A binder for this site on a Gcp-like domain-containing protein has to cover a mostly helical surface of mixed chemistry. Leucines, valines and tyrosines lie among small residues and charged side chains, so burying the oily parts risks cutting nearby charges off from water. Every structure and outcome described here comes from computational prediction, and none has been measured.

The target sequence is: MTVSAAPVTPLSVTLALDTATPFLTLAVSWPGGELERVQEVGRASAERLADETRALFGAAGLPFQAQTIVIGTGPGSYTGVRVGASYALGLARVWGAEVRGVSTLESLVRGDGPQAVSLDARKGNVYSAVYEVSAGTVTDTVQPVARRPLAEFEAELSGLPHWRDPAPSGLALLRAGLAHGAKDWELAYL

The starting minibinder, 63 residues long, is: MEEEDEEEEEDDEEFIRLIKEIFSRLFGGGSSMEYKVEDDVLYIYFKNGNIRFYFDLNFFRRR

Here is the predicted structure of the unmutated complex.
Amino acid sequence: MTVSAAPVTPLSVTLALDTATPFLTLAVSWPGGELERVQEVGRASAERLADETRALFGAAGLPFQAQTIVIGTGPGSYTGVRVGASYALGLARVWGAEVRGVSTLESLVRGDGPQAVSLDARKGNVYSAVYEVSAGTVTDTVQPVARRPLAEFEAELSGLPHWRDPAPSGLALLRAGLAHGAKDWELAYL
Amino acid sequence: MEEEDEEEEEDDEEFIRLIKEIFSRLFGGGSSMEYKVEDDVLYIYFKNGNIRFYFDLNFFRRR
Repeated sequence: MTVSAAPVTPLSVTLALDTATPFLTLAVSWPGGELERVQEVGRASAERLADETRALFGAAGLPFQAQTIVIGTGPGSYTGVRVGASYALGLARVWGAEVRGVSTLESLVRGDGPQAVSLDARKGNVYSAVYEVSAGTVTDTVQPVARRPLAEFEAELSGLPHWRDPAPSGLALLRAGLAHGAKDWELAYL
Repeated sequence: MEEEDEEEEEDDEEFIRLIKEIFSRLFGGGSSMEYKVEDDVLYIYFKNGNIRFYFDLNFFRRR
């Protein structure tokens, strides 16, 4: 048998999850690759999270374990963000993993360059932010997350592309979490 | 406002139910789960207390 032994440095597996939008947003990365599953589900539940997360690790050929969990902290669905956070904390206790928080809005970016993102916040309002993006990942916040009238937000964009209620990117969330995710995160209830 | 206080209390009950469901699913294979709430902390125990979790309910409350 000539298969190389595992590296002396432990392999690092990261799980990202977000449940604050109508999508169940999942991604996993490891030294050999990455996968994401983003599915429109409406309201996420603990049962659905458990099943889909295990399926994602199965598809990746990985044991059900990660060393880092990245979560979207909202804003968005009040019930949804709590389900995701509770699930991540539960996994972290089982796995001995750390949990890092990233604004849910950082998962909404598409392509590189300056861009606006928003989620419907009802009654003519949105949760909004403006970001700089490089290599598919948010690198700077130009306008911080806020809840504000959509019309006011759009009037200020000056030609920036604006993604309204896009399907999230689990990999953008995951990468943001590794790059600058907060260890002392709080849920965003706007 | 008293309605906000009642919603916060209902939010705690829903959150506690969600955490109990999640942890039962994660650890529930053959192990009994016990829990209590004391001083705004949710305690969850498995395997006669050998595995313990603590959740500060104030962390999850709307601010």

This design has no reliable predicted placement on the target. Each step mutates the parent sequence, meaning the best design so far, and is judged against it.

Step 1 changes phenylalanine 15 to methionine in the binder's first helix, and the predicted effect is neutral. Neither version settles into a dependable pose, so the trade of an aromatic ring for a flexible chain cannot be read from contacts. Phe15 stays.

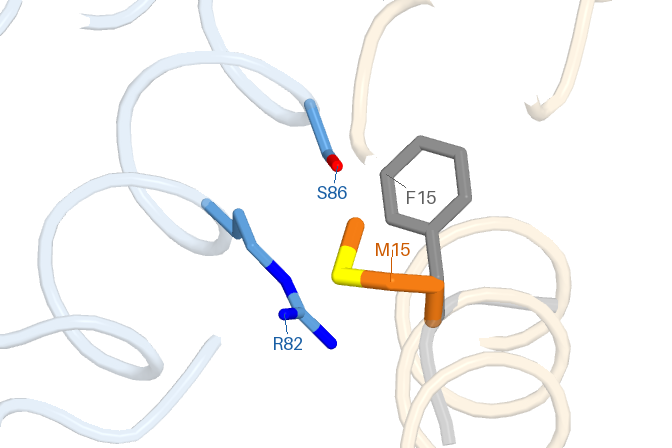
Phenylalanine 15 to methionine, with the old side chain in gray, the new one in orange, and target Arg82 and Ser86 in blue. Throughout, dashed lines are the polar contacts of just the one model drawn; the text goes by what most predictions agree on, which may be fewer bonds.

Step 2 combines aspartate 5 to glutamate with aspartate 11 to glutamate, and the modelled interaction is about the same. Both helix positions keep their charge and gain a methylene group. The binder's placement remains uncertain, and neither mutation is kept.

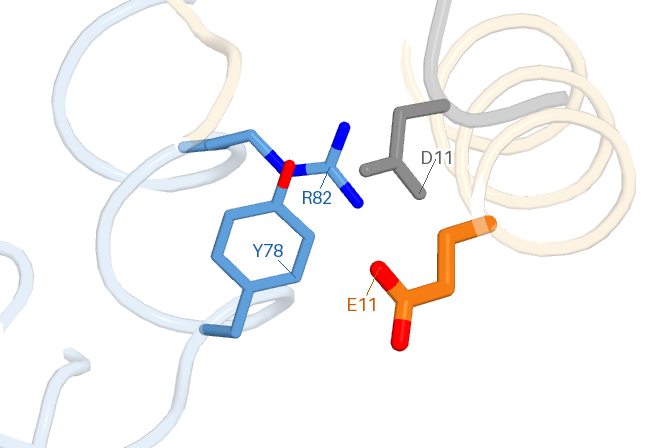
Aspartate 11 to glutamate, with target Tyr78 and Arg82.

Step 3, isoleucine 19 to valine, makes no appreciable predicted difference. Shortening this branched side chain on the same helix still yields no trustworthy pose, and the parent sequence stands.

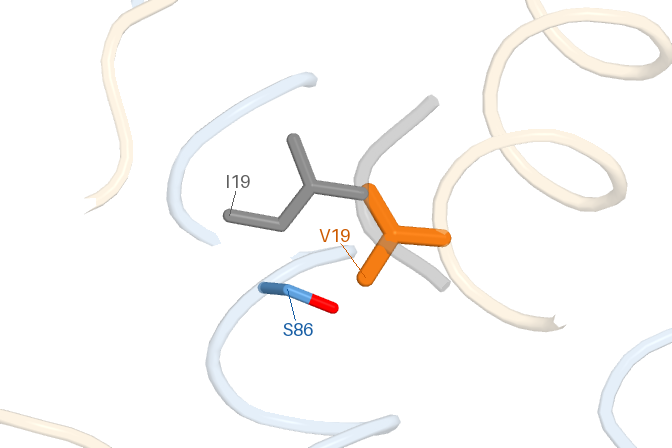
Isoleucine 19 to valine, beside target Ser86.

In step 4, leucine 26 to phenylalanine leaves the prediction about level. The new ring, near the end of the first helix, does find a place against target Tyr87, Gly90, Leu91 and Val94, and its backbone hydrogen bonds to target Arg54. These contacts bring no overall gain, so the mutation is set aside.

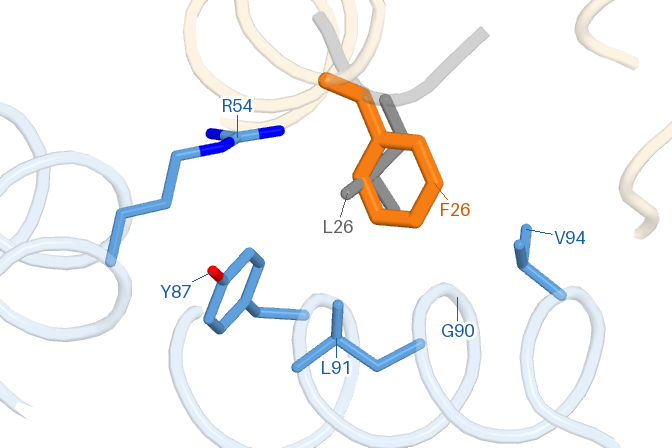
Leucine 26 to phenylalanine, among target Arg54, Tyr87, Gly90, Leu91 and Val94.

Step 5 pairs glutamate 21 to isoleucine with isoleucine 22 to valine, and the modelled interaction gets stronger. The helix now has a defined position, with binder Ile21 against target Glu47 and binder Val22 against target Ala46 and Tyr87. Removing a negative charge beside Glu47 plausibly relieves repulsion, and the smaller valine may let the helix sit closer. The two contributions cannot be separated here, and both mutations enter the parent sequence.

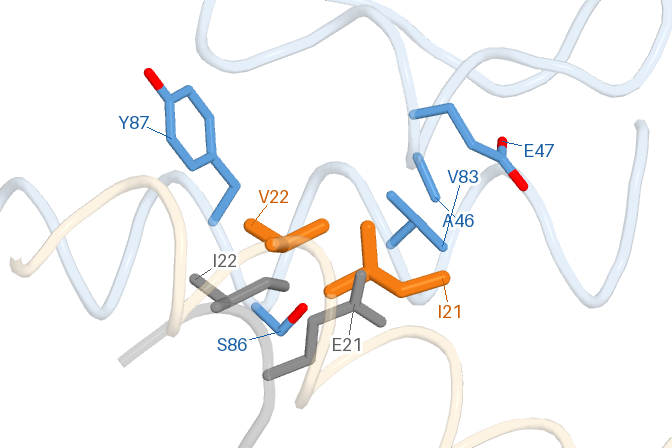
Glutamate 21 to isoleucine and isoleucine 22 to valine, with target Ala46, Glu47, Val83, Ser86 and Tyr87.

Step 6 makes two mutations, isoleucine 19 to tryptophan and isoleucine 21 to glutamate, and the predicted effect is negative. In the parent sequence, Ile19 rests on target Ser86 and Ile21 on target Glu47, whereas the mutant cannot be placed reliably. Tryptophan may be too bulky, the restored glutamate may repel Glu47, or both. The isoleucines are retained.

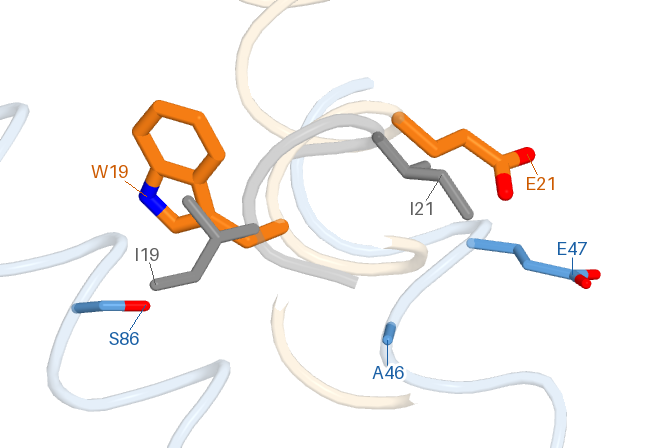
Isoleucine 19 to tryptophan and isoleucine 21 to glutamate, with target Ala46, Glu47 and Ser86.

Step 7, leucine 18 to glutamine, is predicted to be harmless. The leucine touches target Ala46, Thr79 and Val83. Glutamine keeps the latter two, while binder Ile21 picks up Ala46. This helix position seems to accept a polar side chain of similar size, but with nothing gained, Leu18 stays.

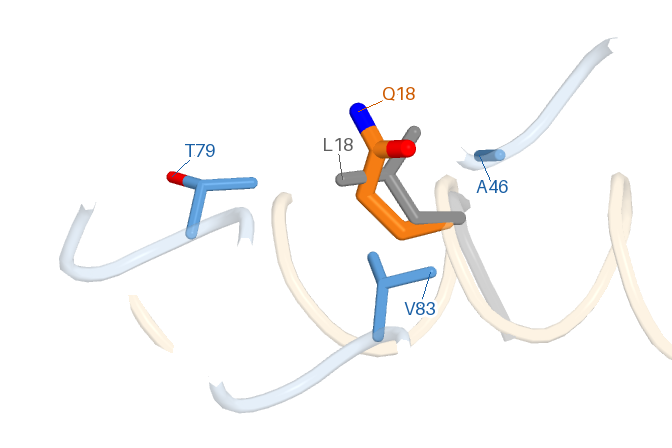
Leucine 18 to glutamine, near target Ala46, Thr79 and Val83.

Step 8 applies leucine 26 to phenylalanine to the current parent sequence, and the modelled interaction gets much stronger. Leucine reaches target Tyr87 and Leu91. The ring also covers Gly90 and Val94, and the backbone hydrogen bond to Arg54 persists. Glycine has no side chain, so it probably leaves a hollow in the target helix that a broad, flat ring fills well.

Elsewhere, binder Ile21 gains target Ala46, while binder Phe27 and Phe55 lose touch with target Val94 and Leu89, respectively. Phe26 is carried forward. The same mutation makes the same contacts in step 4 without benefit, which suggests that its value depends on the changes at positions 21 and 22, perhaps because they seat the rest of the helix.

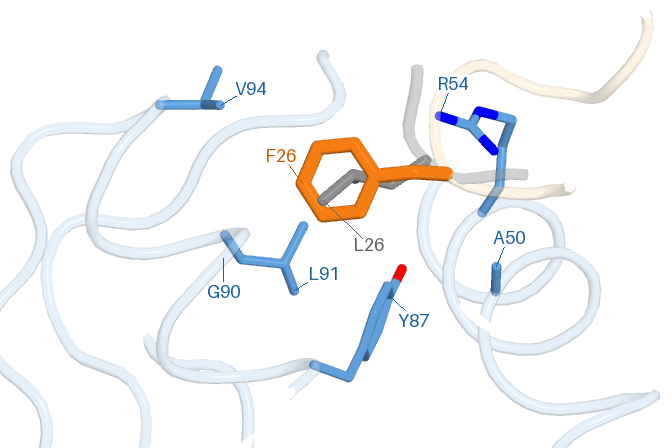
Leucine 26 to phenylalanine, with target Ala50, Arg54, Tyr87, Gly90, Leu91 and Val94.

In step 9, glutamate 6 to glutamine has essentially no predicted effect. This early part of the helix makes no lasting contact with the target, with or without the charge, and Glu6 remains.

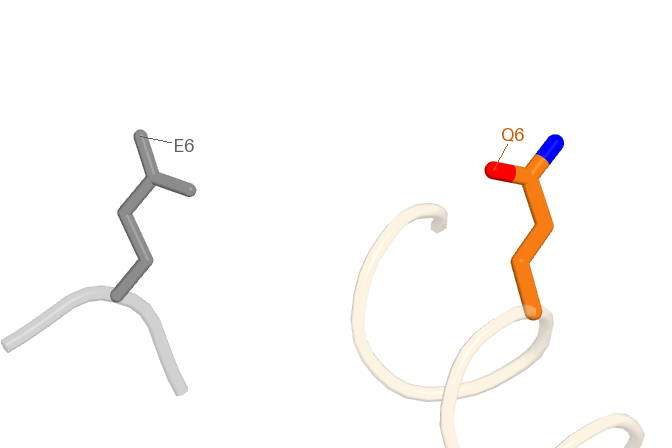
Glutamate 6 to glutamine, with the old binder overlaid on the new pose and no target residue near enough to draw.

Step 10 tries aspartate 5 to glutamate alone, and the modelled interaction holds steady. Neither acid engages the target consistently, so the added length has no evident use. The parent sequence is unchanged.

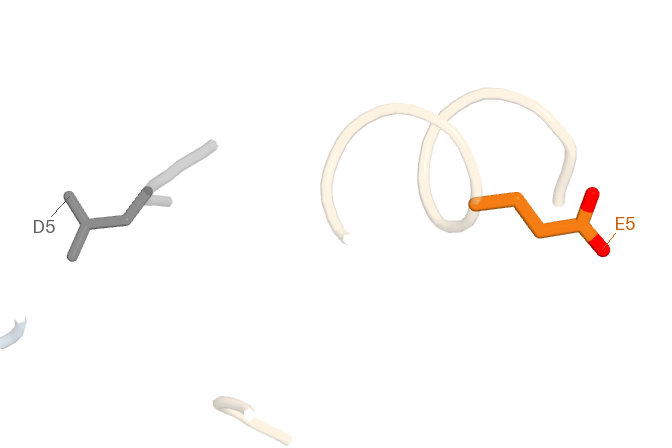
Aspartate 5 to glutamate, with the old binder superimposed on the new pose and no target residue within drawing range.

Step 11, arginine 62 to glutamine, is predicted to be harmless. This loop residue near the binder's end stops leaning on target Tyr78, but keeps its backbone hydrogen bond to that tyrosine and its contact with target Tyr189. A backbone bond needs no particular side chain, which may explain the tolerance. Arg62 is retained.

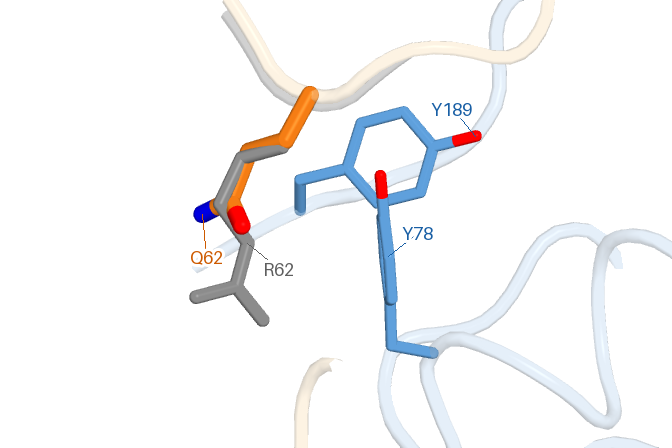
Arginine 62 to glutamine, with target Tyr78 and Tyr189.

Step 12 changes arginine 52 to leucine in the binder's third strand, and the predicted effect is positive. Both side chains only graze target Arg93, so direct contacts do not explain the gain. Removing a positive charge near that arginine could reduce repulsion, or leucine could suit the binder's own fold. Leu52 joins the parent sequence.

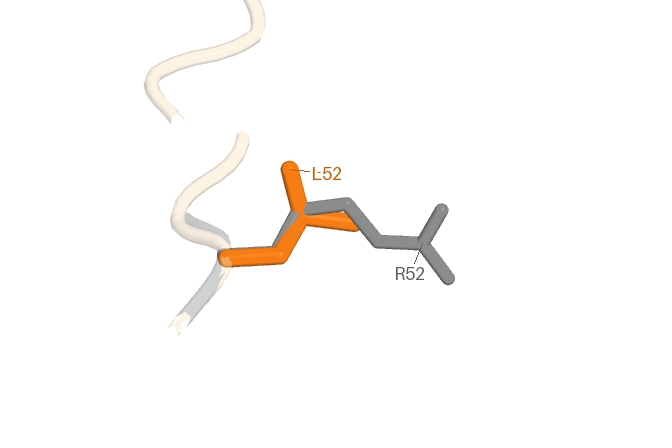
Arginine 52 to leucine, with no target residue close enough to show.

With phenylalanine 53 to histidine in step 13, the modelled interaction gets much weaker. From the third strand, Phe53 lies on target Gly90, Arg93 and Val94, sharing a patch with binder Phe26. Histidine keeps Gly90 and Arg93 but exchanges Val94 for Leu89. Its smaller, more polar ring probably covers this surface less well and costs more to take out of water. Phe53 stays.

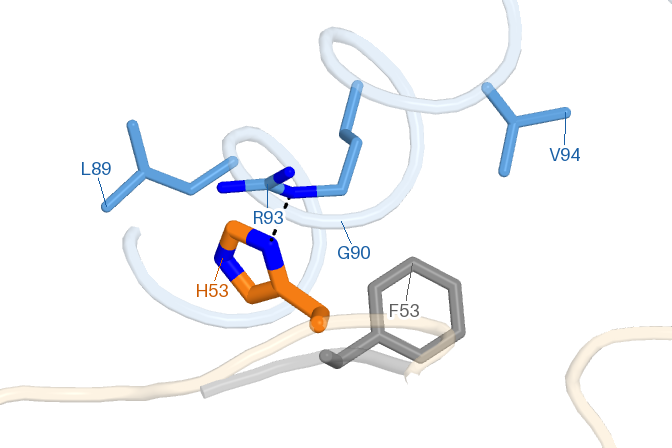
Phenylalanine 53 to histidine, against target Leu89, Gly90, Arg93 and Val94.

Step 14, tyrosine 35 to phenylalanine, is predicted to be harmful. Neither residue in this first-strand position makes a persistent target contact, yet binder Arg25 loses its backbone hydrogen bond to target Arg54. The hydroxyl may help hold the binder in shape, though the contacts do not show how. Tyr35 is kept.

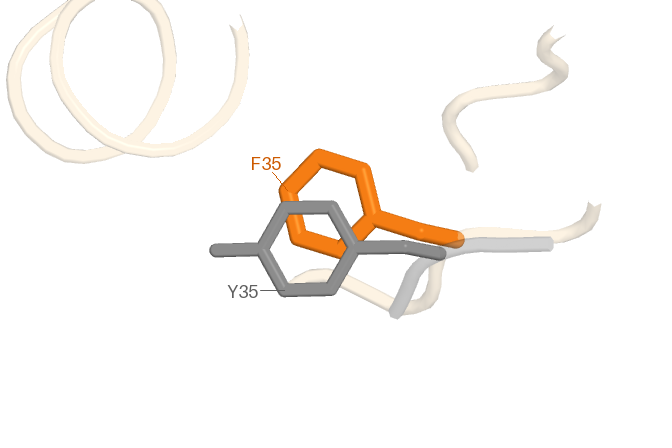
Tyrosine 35 to phenylalanine, with no target residue near enough to appear.

In step 15, tyrosine 54 to arginine leaves the modelled interaction roughly where it was. The backbone hydrogen bond from this strand position to target Arg93 disappears, as does the one from binder Arg25 to target Arg54. Since the latter goes here at no clear cost, its loss alone is unlikely to explain step 14. The mutation is not adopted.

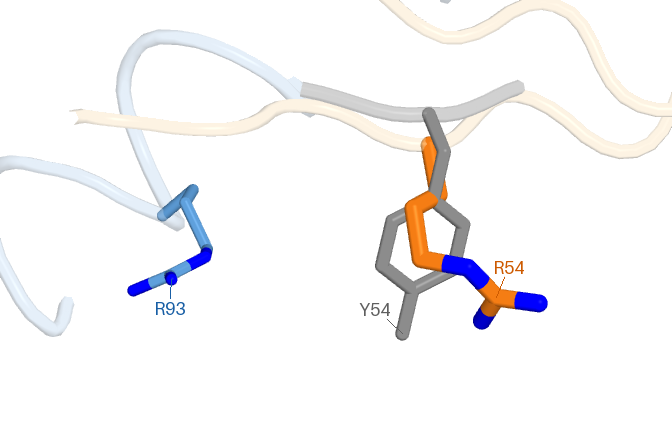
Tyrosine 54 to arginine, beside target Arg93.

Step 16 combines aspartate 11 to glutamate with phenylalanine 53 to asparagine, and the predicted effect is strongly negative. Binder Glu11 still touches and hydrogen bonds to target Tyr78, but lacks the aspartate's salt bridge to target Arg82. Binder Asn53 keeps target Arg93 and hydrogen bonds to the backbone of Leu89, while giving up Gly90 and Val94. Step 13 makes the missing phenyl ring a likely cause, although the broken salt bridge may contribute. Both mutations are dropped.

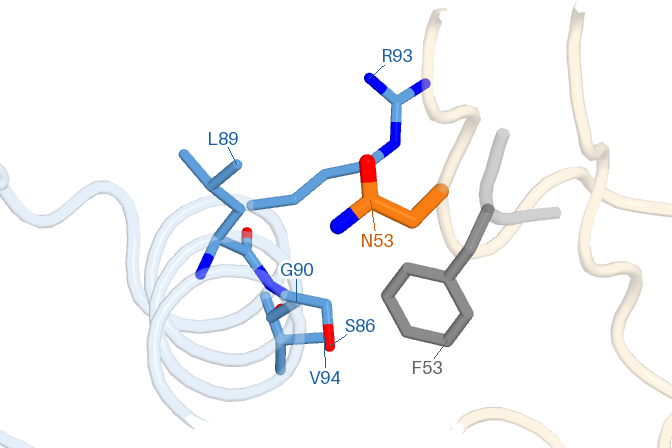
Phenylalanine 53 to asparagine, with target Ser86, Leu89, Gly90, Arg93 and Val94.

Step 17 joins methionine 33 to leucine with phenylalanine 53 to histidine, and the modelled interaction gets weaker. Position 33, in the first strand, has no stable target contact in either form, and histidine again trades target Val94 for Leu89. The loss is smaller than with histidine alone, so Leu33 may compensate indirectly, possibly through a new backbone hydrogen bond from binder Leu52 to target Arg93. Neither mutation is kept.

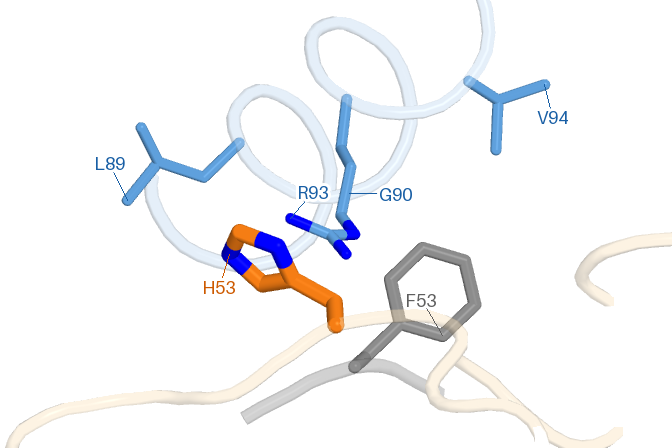
Phenylalanine 53 to histidine, shown with target Leu89, Gly90, Arg93 and Val94.

Step 18, isoleucine 21 to lysine, is predicted to be harmful. Lysine preserves the contacts with target Ala46 and Glu47 and adds a salt bridge to Glu47, while binder Phe60 gains target Ala85. The added contacts do not account for a loss, but the ion pair may fail to repay the cost of partly burying a charge and restraining a flexible chain. Ile21 stays, and a preference for a nonpolar residue here also fits steps 5 and 6.

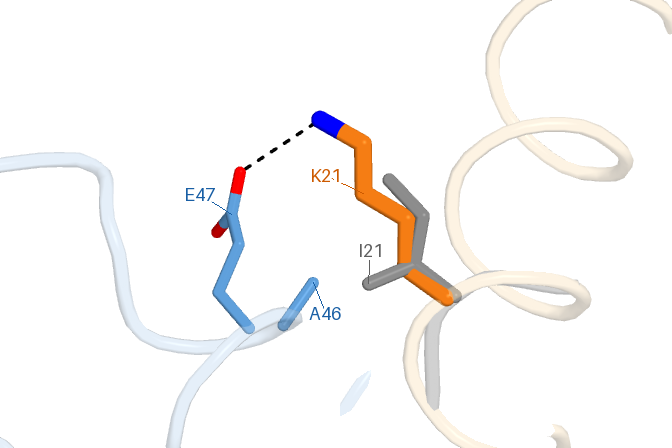
Isoleucine 21 to lysine, with target Ala46 and Glu47.

The best design overall is the one from step 12. It carries glutamate 21 to isoleucine, isoleucine 22 to valine, leucine 26 to phenylalanine and arginine 52 to leucine. Its interface is confidently modelled, and its predicted interaction is far stronger than that of the start.

Its sequence is: MEEEDEEEEEDDEEFIRLIKIVFSRFFGGGSSMEYKVEDDVLYIYFKNGNILFYFDLNFFRRR

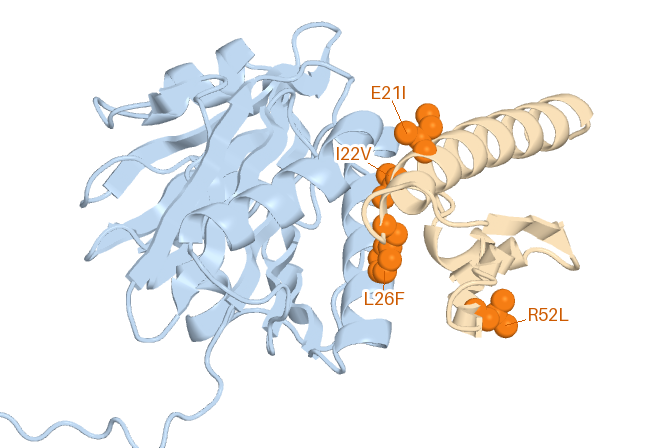
The whole final complex, with the target in pale blue, the binder in pale orange and the side chains that differ from the start as orange spheres.

Above all, the predictions favor phenylalanine at binder positions 26 and 53, covering the target patch around Gly90 and Val94. Leucine at 26 does much less in the seated helix, and every design with a polar residue at 53 fares worse. They also favor the branched, nonpolar pair Ile21 and Val22 by target Ala46, Glu47 and Tyr87, and leucine over arginine at binder position 52, near target Arg93.

The rest of the modelled interface is less well tested. Binder Phe15, Leu18, Ile19, Phe23 and Phe55 line the target helix from Thr79 to Gly90, and binder Phe59 and Phe60 reach target Trp185 and Leu187. Binder Asp11 and Arg25 form salt bridges with target Arg82 and Asp51, respectively. Binder positions 5, 6, 18, 54 and 62 tolerate the substitutions tried. The predictions argue against placing a charge at 21, removing the hydroxyl of Tyr35, or trading the nonpolar ring at 53 for a polar side chain, even one that offers a new hydrogen bond.